Shaping an antibody Fv against a fungal oxidoreductase

The surface this binder covers is formed by two helices and a neighbouring loop, where charged side chains lie beside small and nonpolar ones. It belongs to an oxidoreductase from the Eurotiomycetidae fungi, and the sequence may represent only part of that protein.

Target sequence: MADSPVWFITGASSGFGTALAEAALKAGNRVIATARNVEKARRELPQIEALGGEWLQLDVTASDVGEKVQRVVQEYGKIDVAINNAGYSLIGAMEDMRYFC

Starting Fv: VH: EVQLQESGPSLVKPSQTLSLTCSVTGDSITSHIRSWIRKFPGNKLEYMGYILNKGRIYYHPSLKSRISITRDTSKNQYYLQLNSVTTEDTATYYCARGTMEYWGQGTSVTVSS VL: DIVLTQSPATLSVTPGDSVSLSCRASQSVSDHLHWYQQKSHESPRLLIKYANERASGIPSRFSGSGSGTDFTLSINSVETEDFGMYFCQQVYTDSRTFGGGTKLEIK

Computed backbone of the complex, before any changes:
């Protein structure tokens, strides 16, 4: 039986991204939630870490997106679900994530 | 079939350190929040703190100067240390997982001279 | 720190009665509230998670309602095995605070 699914959700510090992260966590999934400003996200959204979620600083337009995604895969062994909620393309990063792991 | 089991001394003298072990079978301790909770005489529950995957740790502010929660992933165990105990630390101590669906059976600890 | 106030402290009933237990939070916890039962010499047993979802194996006579700051656990037609302590817990913040409990006892 596989470990609990690992979800990677961009833009998780506001709106739909937060709601999706909460729902995934309540369903028993592990969630990496990204935000441009993690310290602000922690203060404003205490429930994410309280549910066992983990914040990752990520700017989806930055040159280090691929490196950060690769680090997540190395650390957690997989990403089972990737949600690009930040409204920006993660084509290269998603090629590393979905169903190749 | 996830099971948690507390172990440790049942009697500790005031000013000493209380040390408890939670032994886990049926899953890995690195995949969920791992909690310590205690119940005082008089049926009051206190959430003491947790350790999460990657070593993220929370301690209740009232305990933060005295409490330590650690883990050993190779033994699939996590630990509670409570320093400088007083009779007010007499309680039943529980370990629990995640959303608190899995609890150990509890271990009774008395702090007395 | 979020304080949970449970009322009443003690509720004396006859088997077959229906009861409601209250839990009030000092600030909003959304739906992130759990209910537990604890009988003498046992570990707490999760009854209701996230305000209104029955945990696995919990009889349908137990139900939960509320959101924000006001929450209710209802037990329809109390059975003799239901007597014991009932606790609410908020899981909205890391403090994961418990209420003071309600004792359900036989009249």
């Amino acid at each position: 039986m596989a470990d609990s699914p690992v979800w990677f959700i961009t833009g998780a510090s506001s709106g739909f991204g937060t709601a999706l992260a909460e729902a995934a966590l309540k369903a028993g999934n592990r969630v990496i939630a990204t935000a441009r400003n993690v310290e602000k996200a922690r203060r404003e959204l205490p429930q994410i870490e309280a549910l066992g979620g983990e914040w990752l600083q990520l700017d989806v337009t930055a040159s280090d997106v691929g490196e950060k995604v690769q680090r997540v895969v190395q650390e957690y062994g997989k990403i089972d679900v990737a949600i690009n909620n930040a409204g920006y393309s993660l084509i290269g990063a998603m090629e590393d994530m979905r169903y190749f792991c | 079939e996830v099971q948690l089991q507390e172990s440790g001394p049942s009697l500790v003298k005031p000013s000493q350190t209380l040390s408890l072990t939670c032994s886990v079978t049926g899953d890995s301790i690195t995949s969920h929040i791992r909690s310590w909770i205690r119940k005082f005489p008089g049926n009051k529950l206190e959430y003491m703190g947790y350790i999460l995957n990657k070593g993220r740790i929370y301690y209740h502010p009232s305990l933060k100067s005295r409490i330590s929660i650690t883990r050993d992933t190779s033994k699939n165990q996590y630990y509670l240390q409570l320093n400088s105990v007083t009779t007010e630390d007499t309680a039943t101590y529980y370990c629990a997982r995640g959303t608190m669906e899995y609890w150990g059976q509890g271990t009774s600890v008395t702090v007395s001279s | 720190d979020i304080v949970l106030t449970q009322s009443p402290a003690t509720l004396s009933v006859t088997p077959g009665d229906s009861v409601s237990l209250s839990c009030r939070a000092s600030q909003s916890v959304s739906d992130h509230l759990h209910w537990y039962q604890q009988k003498s010499h046992e570990s707490p047993r999760l009854l209701i998670k996230y305000a209104n979802e029955r945990a696995s194996g919990i009889p349908s006579r137990f139900s939960g309602s509320g959101s924000g700051t006001d929450f209710t656990l209802s037990i329809n037609s109390v059975e003799t095995e239901d007597f014991g302590m009932y606790f609410c817990q908020q899981v909205y913040t890391d403090s994961r605070t418990f209420g003071g409990g309600t004792k359900l006892e036989i009249k």

All structures and binding outcomes here are computed predictions, not measurements. Binder residues are marked HC (heavy chain) or LC (light chain), and unmarked residues belong to the target. Numbering is sequential along each chain, not by an antibody scheme.

At the start, the light chain lies over E22 and K26 on one helix and P46 to L51 on the other, while the heavy chain meets E49, G52 and G53. Each candidate makes one or two swaps in the template, meaning the best design so far.

1. True or false: compared with the template, LC D31P changes predicted binding very little.

Prediction: False; binding deteriorates sharply. In the template, LC D31 in CDR-L1 forms a salt bridge with K26. Proline removes that charge, and its ring also restricts the backbone right beside LC H32, which reaches both helices. The candidate has no reliable docked structure, so a distorted loop is a plausible cause but cannot be separated from the lost salt bridge.

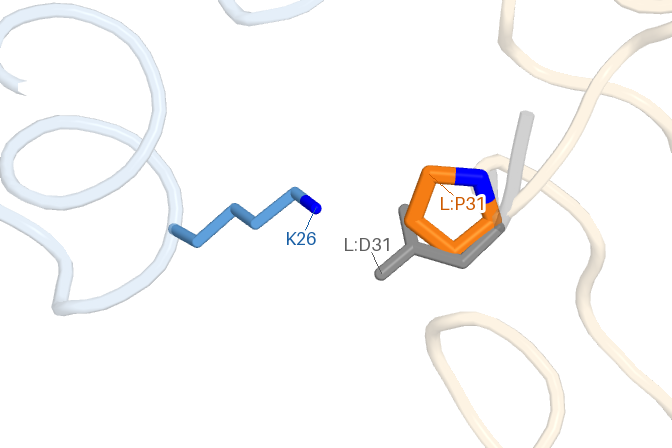
LC D31P overlaid on the template's pose near K26, with the old side chain in gray, the new one in orange and target residues in blue. The close-ups each come from a single predicted structure, whose polar contacts are dashed; the discussion ignores those that don't recur across predictions.

2. Gain, loss or no change from LC T93S?

Prediction: Loss. LC T93 in CDR-L3 packs against P46, whereas serine only brushes A50. The swap keeps the hydroxyl and removes a methyl group, which suggests that this small piece of nonpolar surface is what suits the proline ring. The template stays.

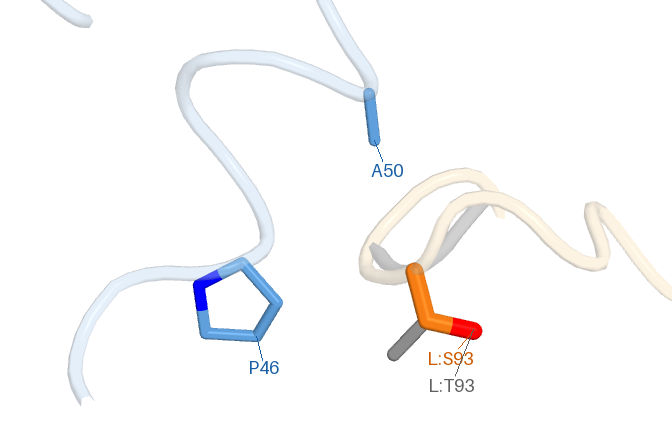
LC T93S shown with target residues P46 and A50.

3. Can you tell me whether predicted binding gets worse or better with HC K54S and HC R56A together?

Prediction: Much worse, most likely. Both positions are in CDR-H2. HC K54 only grazes E75, but HC R56 forms a salt bridge with E49, packs against it, and hydrogen-bonds to the backbone of E49 and G53. With both side chains shortened and uncharged, the Fv finds no convincing placement. The arginine's richer contacts make it the likelier cause, though this pair alone cannot settle that.

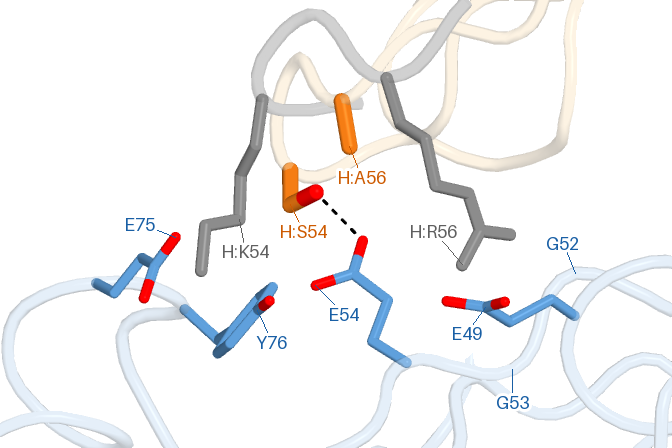
HC K54S and HC R56A, with E49, G53, E54 and E75 among the target residues drawn.

4. Would LC H32A be expected to bind more weakly than the template, or more strongly?

Prediction: Far more weakly, most likely. LC H32 in CDR-L1 spans the two helices, hydrogen-bonding to E22 and K26 and packing against K26, Q47 and L51. Alanine has neither the reach nor the polar atoms to do this. No dependable complex emerges, probably because the swap leaves a gap at a central point of the light chain's footprint.

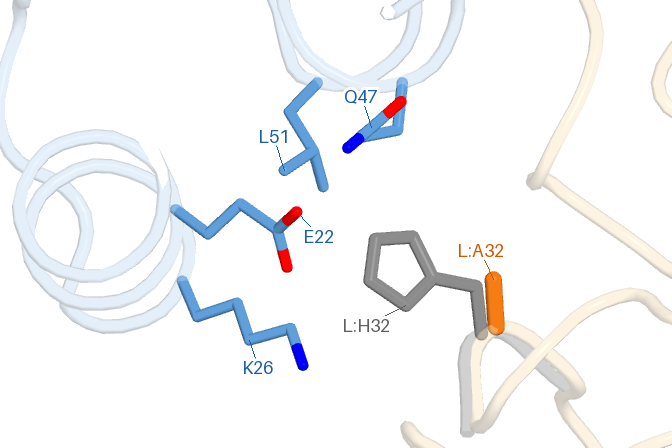
LC H32A placed on the template's pose among E22, K26, Q47 and L51.

5. Could you check whether HC S31K with LC H32R gives the target a stronger predicted partner than the template?

Prediction: No, a much weaker one, with no trustworthy docking. HC S31 in CDR-H1 lies at the edge of R30, so lysine could bring like charges together. At LC 32, arginine might pair with E22, but it also puts a long, flexible cation next to K26, where a compact ring fitted before. Either swap, or both, could be responsible.

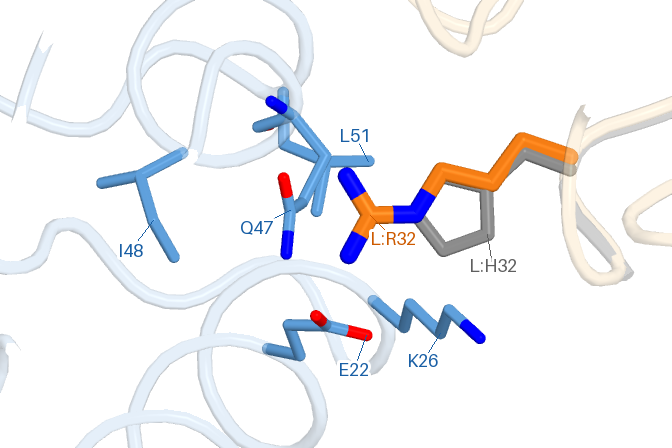
LC H32R superimposed on the template's pose, with E22, K26, Q47, I48 and L51.

6. True or false: LC Y50E makes very little difference to predicted binding.

Prediction: False; binding deteriorates greatly, and the candidate's position on the target becomes uncertain. LC Y50 in CDR-L2 rests against K26 and L51. A glutamate near a lysine may look attractive, but it gives up a broad ring and sets a charge beside a leucine. The position appears to need nonpolar surface more than a counter-charge.

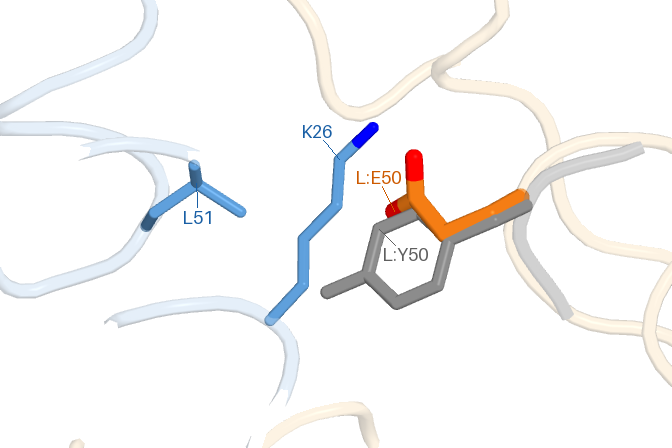
LC Y50E laid over the template's pose beside K26 and L51.

7. Gain, loss or no change from LC Y50V combined with LC Y92N?

Prediction: Loss. Valine at LC 50 still packs against K26 but no longer against L51. In CDR-L3, asparagine at LC 92 keeps the backbone-to-backbone hydrogen bond with Q47 but loses the tyrosine's packing on P46 and Q47. LC H32 also stops packing on K26, and LC T93 on P46.

The heavy chain picks up contacts, with HC L52 against E49, HC R56 against R42 and a backbone hydrogen bond between HC N53 and E54. These apparently cannot make up for the looser light chain, although the share of each missing ring is unknown.

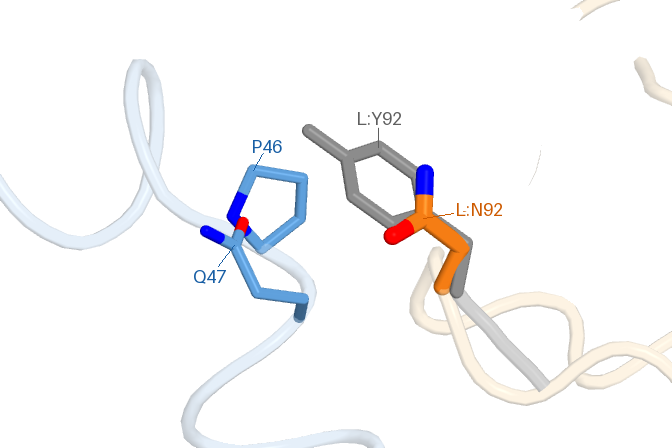
LC Y92N next to target residues P46 and Q47.

8. Does predicted binding get worse or better with LC V91I?

Prediction: Better, most likely. LC V91 in CDR-L3 just reaches A50. Isoleucine, one carbon larger, lightly touches both A50 and L51. It may fill a little spare room over the nonpolar end of the helix, though such faint contacts explain the gain only in part. This candidate becomes the template.

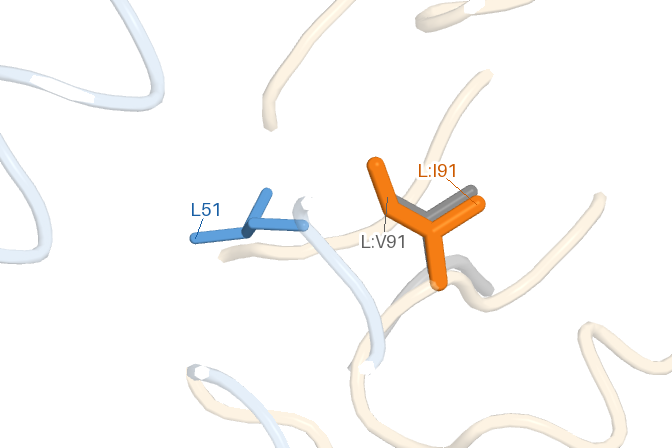
LC V91I shown beside target residue L51.

9. Would HC R56Q be expected to bind more weakly than the new template, or more strongly?

Prediction: Far more weakly, most likely, and no credible bound arrangement is found. Glutamine can still donate hydrogen bonds, but it is shorter and neutral, so it cannot reproduce the salt bridge to E49 and may not reach the backbone of E49 and G53. This single swap shows that the template depends on HC R56, in keeping with candidate 3.

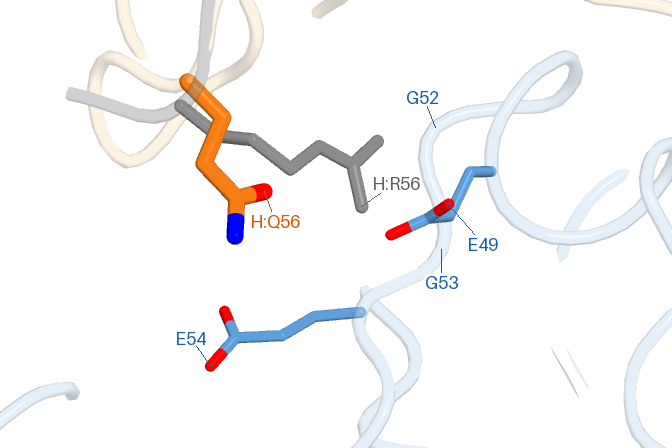
HC R56Q with target residues E49, G52, G53 and E54.

10. Could you check whether HC S31N with HC G55R gives the target a stronger predicted partner?

Prediction: Yes, a stronger partner. Where serine only skimmed R30, HC N31 packs against D3 and S4 and hydrogen-bonds to S4 and to the backbone of A2 and S4. HC G55 in CDR-H2 had no lasting contact, whereas HC R55 forms salt bridges with E54 and E75, packs against E75 and hydrogen-bonds to Y76.

Nearby, HC T30 gains a hydrogen bond to D3 and HC H32 settles against G28, while HC R56 gives up its bonds to the backbone of E49 and G53. The gain probably comes from extending the interface to the N-terminus and an acidic patch. Neither swap is tested alone, and both enter the template.

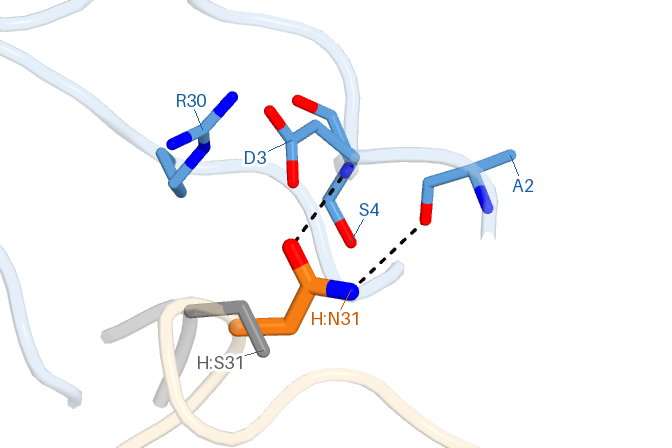
HC S31N with target residues A2, D3, S4 and R30.

11. True or false: compared with the template, LC Y92W changes predicted binding very little.

Prediction: True. Tryptophan packs against P46 and Q47 as tyrosine does, and the backbone hydrogen bond to Q47 survives. Either aromatic ring seems able to cover this part of the helix, and the larger one finds no new partner. The template keeps tyrosine.

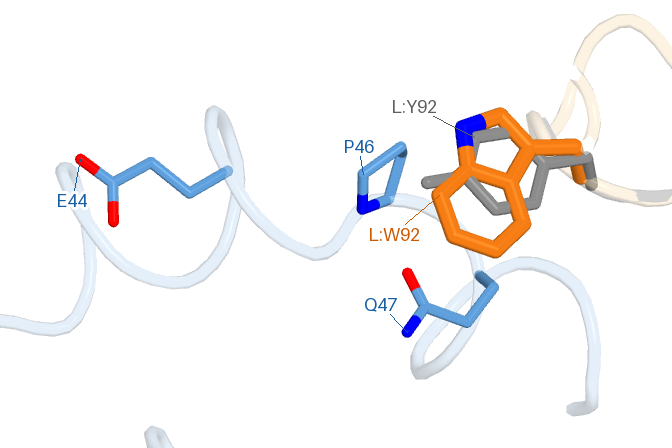
LC Y92W alongside target residues E44, P46 and Q47.

12. Gain, loss or no change from LC D94S?

Prediction: Gain. LC D94 in CDR-L3 hydrogen-bonds to the backbone of A50, but it holds a negative charge close to E49. Serine makes only light contact with either residue. HC Y50 gains a hydrogen bond to the backbone of E49, and HC R55 loses its bond to Y76. Relief of the charge repulsion probably outweighs the lost bonds, and the swap is carried forward.

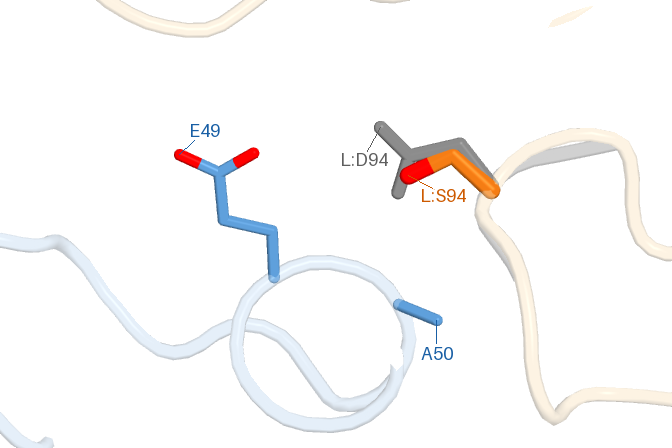
LC D94S near target residues E49 and A50.

13. Can you tell me whether predicted binding gets worse or better with HC G98N?

Prediction: Most likely neither. HC G98 in the short CDR-H3 has no persistent contact with the target, and asparagine only grazes L51. There seems to be room for a side chain, but a polar amide has little to offer a leucine. Glycine stays.

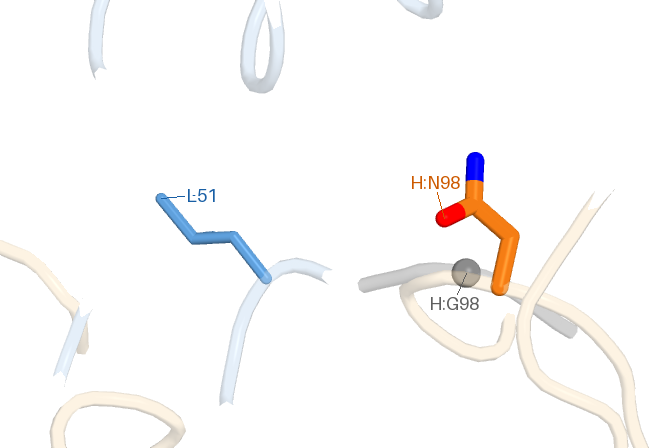
HC G98N shown with target residue L51.

14. Would LC D31E be expected to bind more weakly than the template, or more strongly?

Prediction: Probably neither; roughly equal. In the current template, LC D31 makes only slight contact with K26. The longer glutamate restores the salt bridge but also approaches the like-charged E22, so attraction and repulsion may cancel. The salt bridge seems to bring little net benefit here, which hints that proline's trouble in candidate 1 involved the backbone. Aspartate is retained.

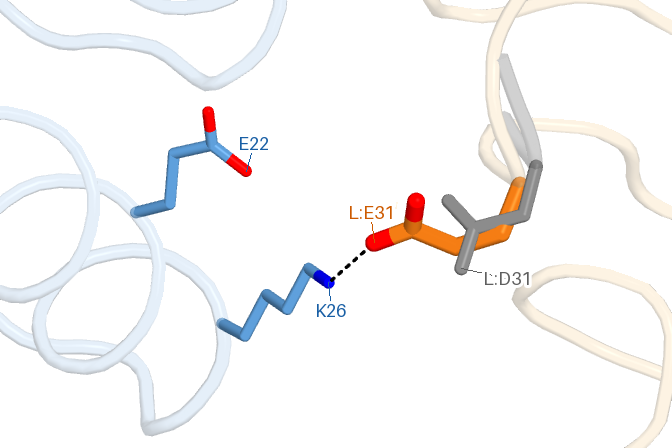
LC D31E with target residues E22 and K26.

15. Could you check whether HC Y58F gives the target a stronger predicted partner than the template?

Prediction: No, an equivalent one. Neither tyrosine nor phenylalanine at this CDR-H2 position stays in contact with the target, so removing the hydroxyl has no evident bearing on the interface. The template is unchanged.

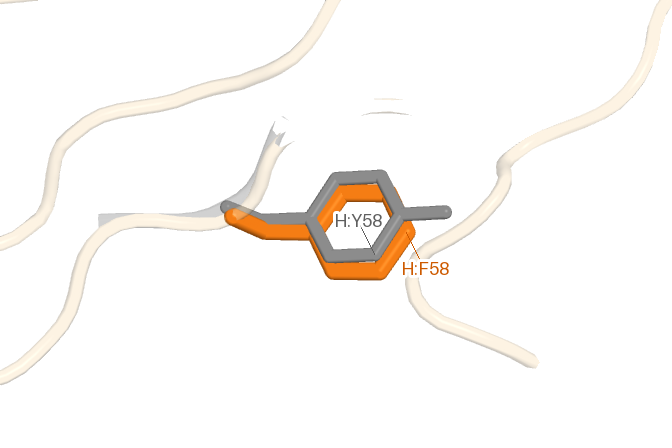
HC Y58F, with no target residue near enough to be drawn.

16. True or false: LC H32F together with LC R96K changes predicted binding very little.

Prediction: True. By this stage LC H32 packs against Q47 and L51 without its early hydrogen bonds. Phenylalanine keeps that packing and extends it to E22 and K26. In CDR-L3, lysine preserves the hydrogen bond that LC R96 makes to the backbone of A50 and adds packing there, while HC I33 loses its packing on G52.

Set beside the alanine and arginine candidates, this suggests that a flat ring is what suits LC 32, although the paired swaps could mask each other. Neither is adopted.

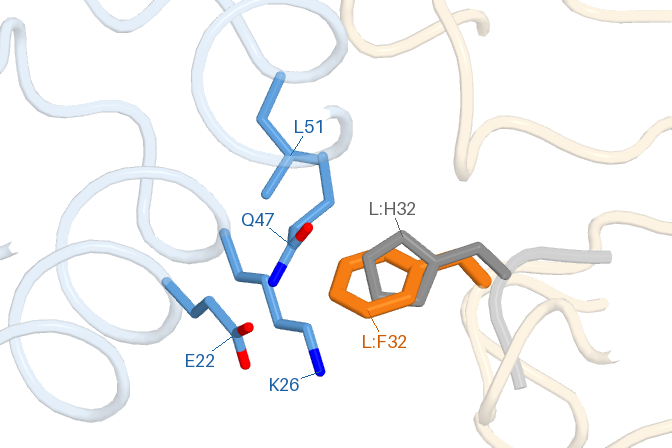
LC H32F among target residues E22, K26, Q47 and L51.

17. Gain, loss or no change from HC T99L?

Prediction: No change. HC T99 in CDR-H3 brushes L51, and leucine brushes both K26 and L51. The extra nonpolar bulk does not pack firmly against either, which may be why it brings no benefit. Threonine stays.

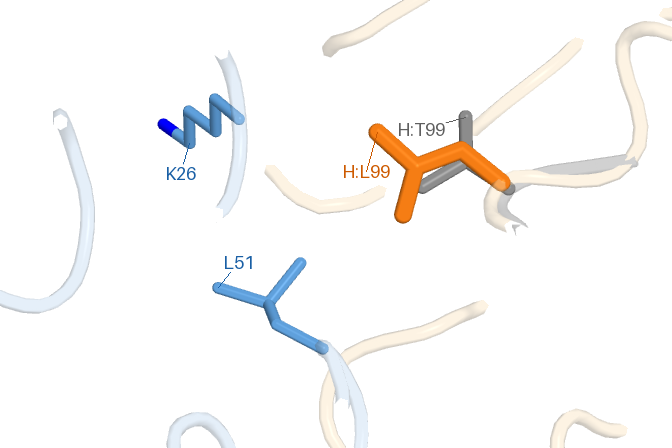
HC T99L near target residues K26 and L51.

18. Does predicted binding get worse or better with LC Y50W?

Prediction: Most likely neither. Tryptophan covers K26 and L51 just as tyrosine does. HC R55 regains its hydrogen bond to Y76, while LC H32 stops packing against L51. With the glutamate and valine candidates, this points to a preference for a broad ring that spans both residues, with no reward for extra size. Tyrosine remains.

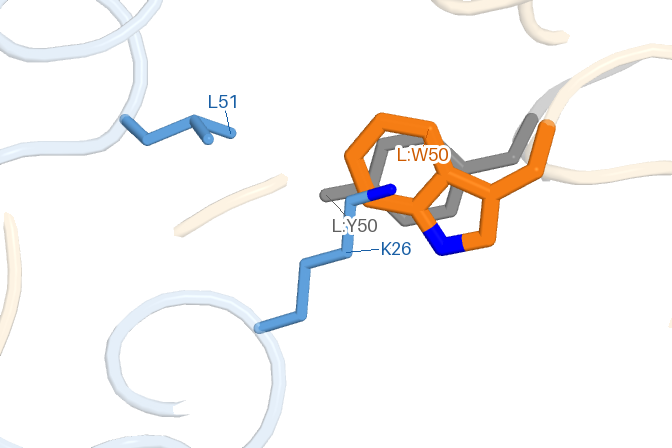
LC Y50W beside target residues K26 and L51.

The best design overall is candidate 12, which carries HC S31N, HC G55R, LC V91I and LC D94S. It is predicted to bind far better than the starting Fv, and its interface is modelled with confidence.

Final Fv: VH: EVQLQESGPSLVKPSQTLSLTCSVTGDSITNHIRSWIRKFPGNKLEYMGYILNKRRIYYHPSLKSRISITRDTSKNQYYLQLNSVTTEDTATYYCARGTMEYWGQGTSVTVSS VL: DIVLTQSPATLSVTPGDSVSLSCRASQSVSDHLHWYQQKSHESPRLLIKYANERASGIPSRFSGSGSGTDFTLSINSVETEDFGMYFCQQIYTSSRTFGGGTKLEIK

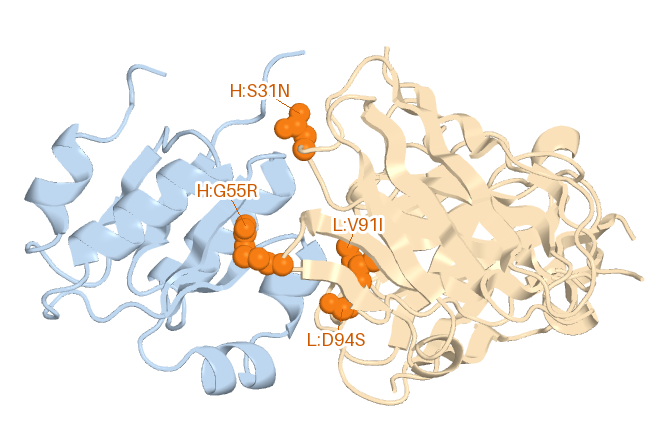
The whole final complex, with the target in pale blue, the binder in pale orange and side chains that differ from the start as orange spheres.

What does this target want from a binder?

Over the two helices, the predictions favor aromatic rings: LC 32 against Q47 and L51, LC 50 against K26 and L51, and LC 92 against P46 and Q47. Substituting another aromatic residue is tolerated but brings no predicted gain. Around these rings, they favor threonine at LC 93 against P46, isoleucine at LC 91 near A50 and L51, and a small neutral residue at LC 94 beside E49. A long hydrogen-bond donor at LC 96 reaches the backbone of A50.

On the heavy chain, they favor a positively charged CDR-H2. In the final model, HC K54 pairs with E75 and HC R55 with E54 and E75, while HC N53 hydrogen-bonds to E54. HC R56 packs against E54 and is worth keeping, though it is only tested in earlier templates. HC I33 and HC L52 cover G52, and the polar HC T30 and HC N31 engage D3 and S4. The evidence supports HC N31 and HC R55 as a pair.

The predictions argue against proline at LC 31, small or charged replacements for the light chain's rings, serine at LC 93, an acid at LC 94 and loss of the arginine at HC 56. The swaps tried at HC 58, HC 98 and HC 99 make at most glancing contact and leave predicted binding about the same.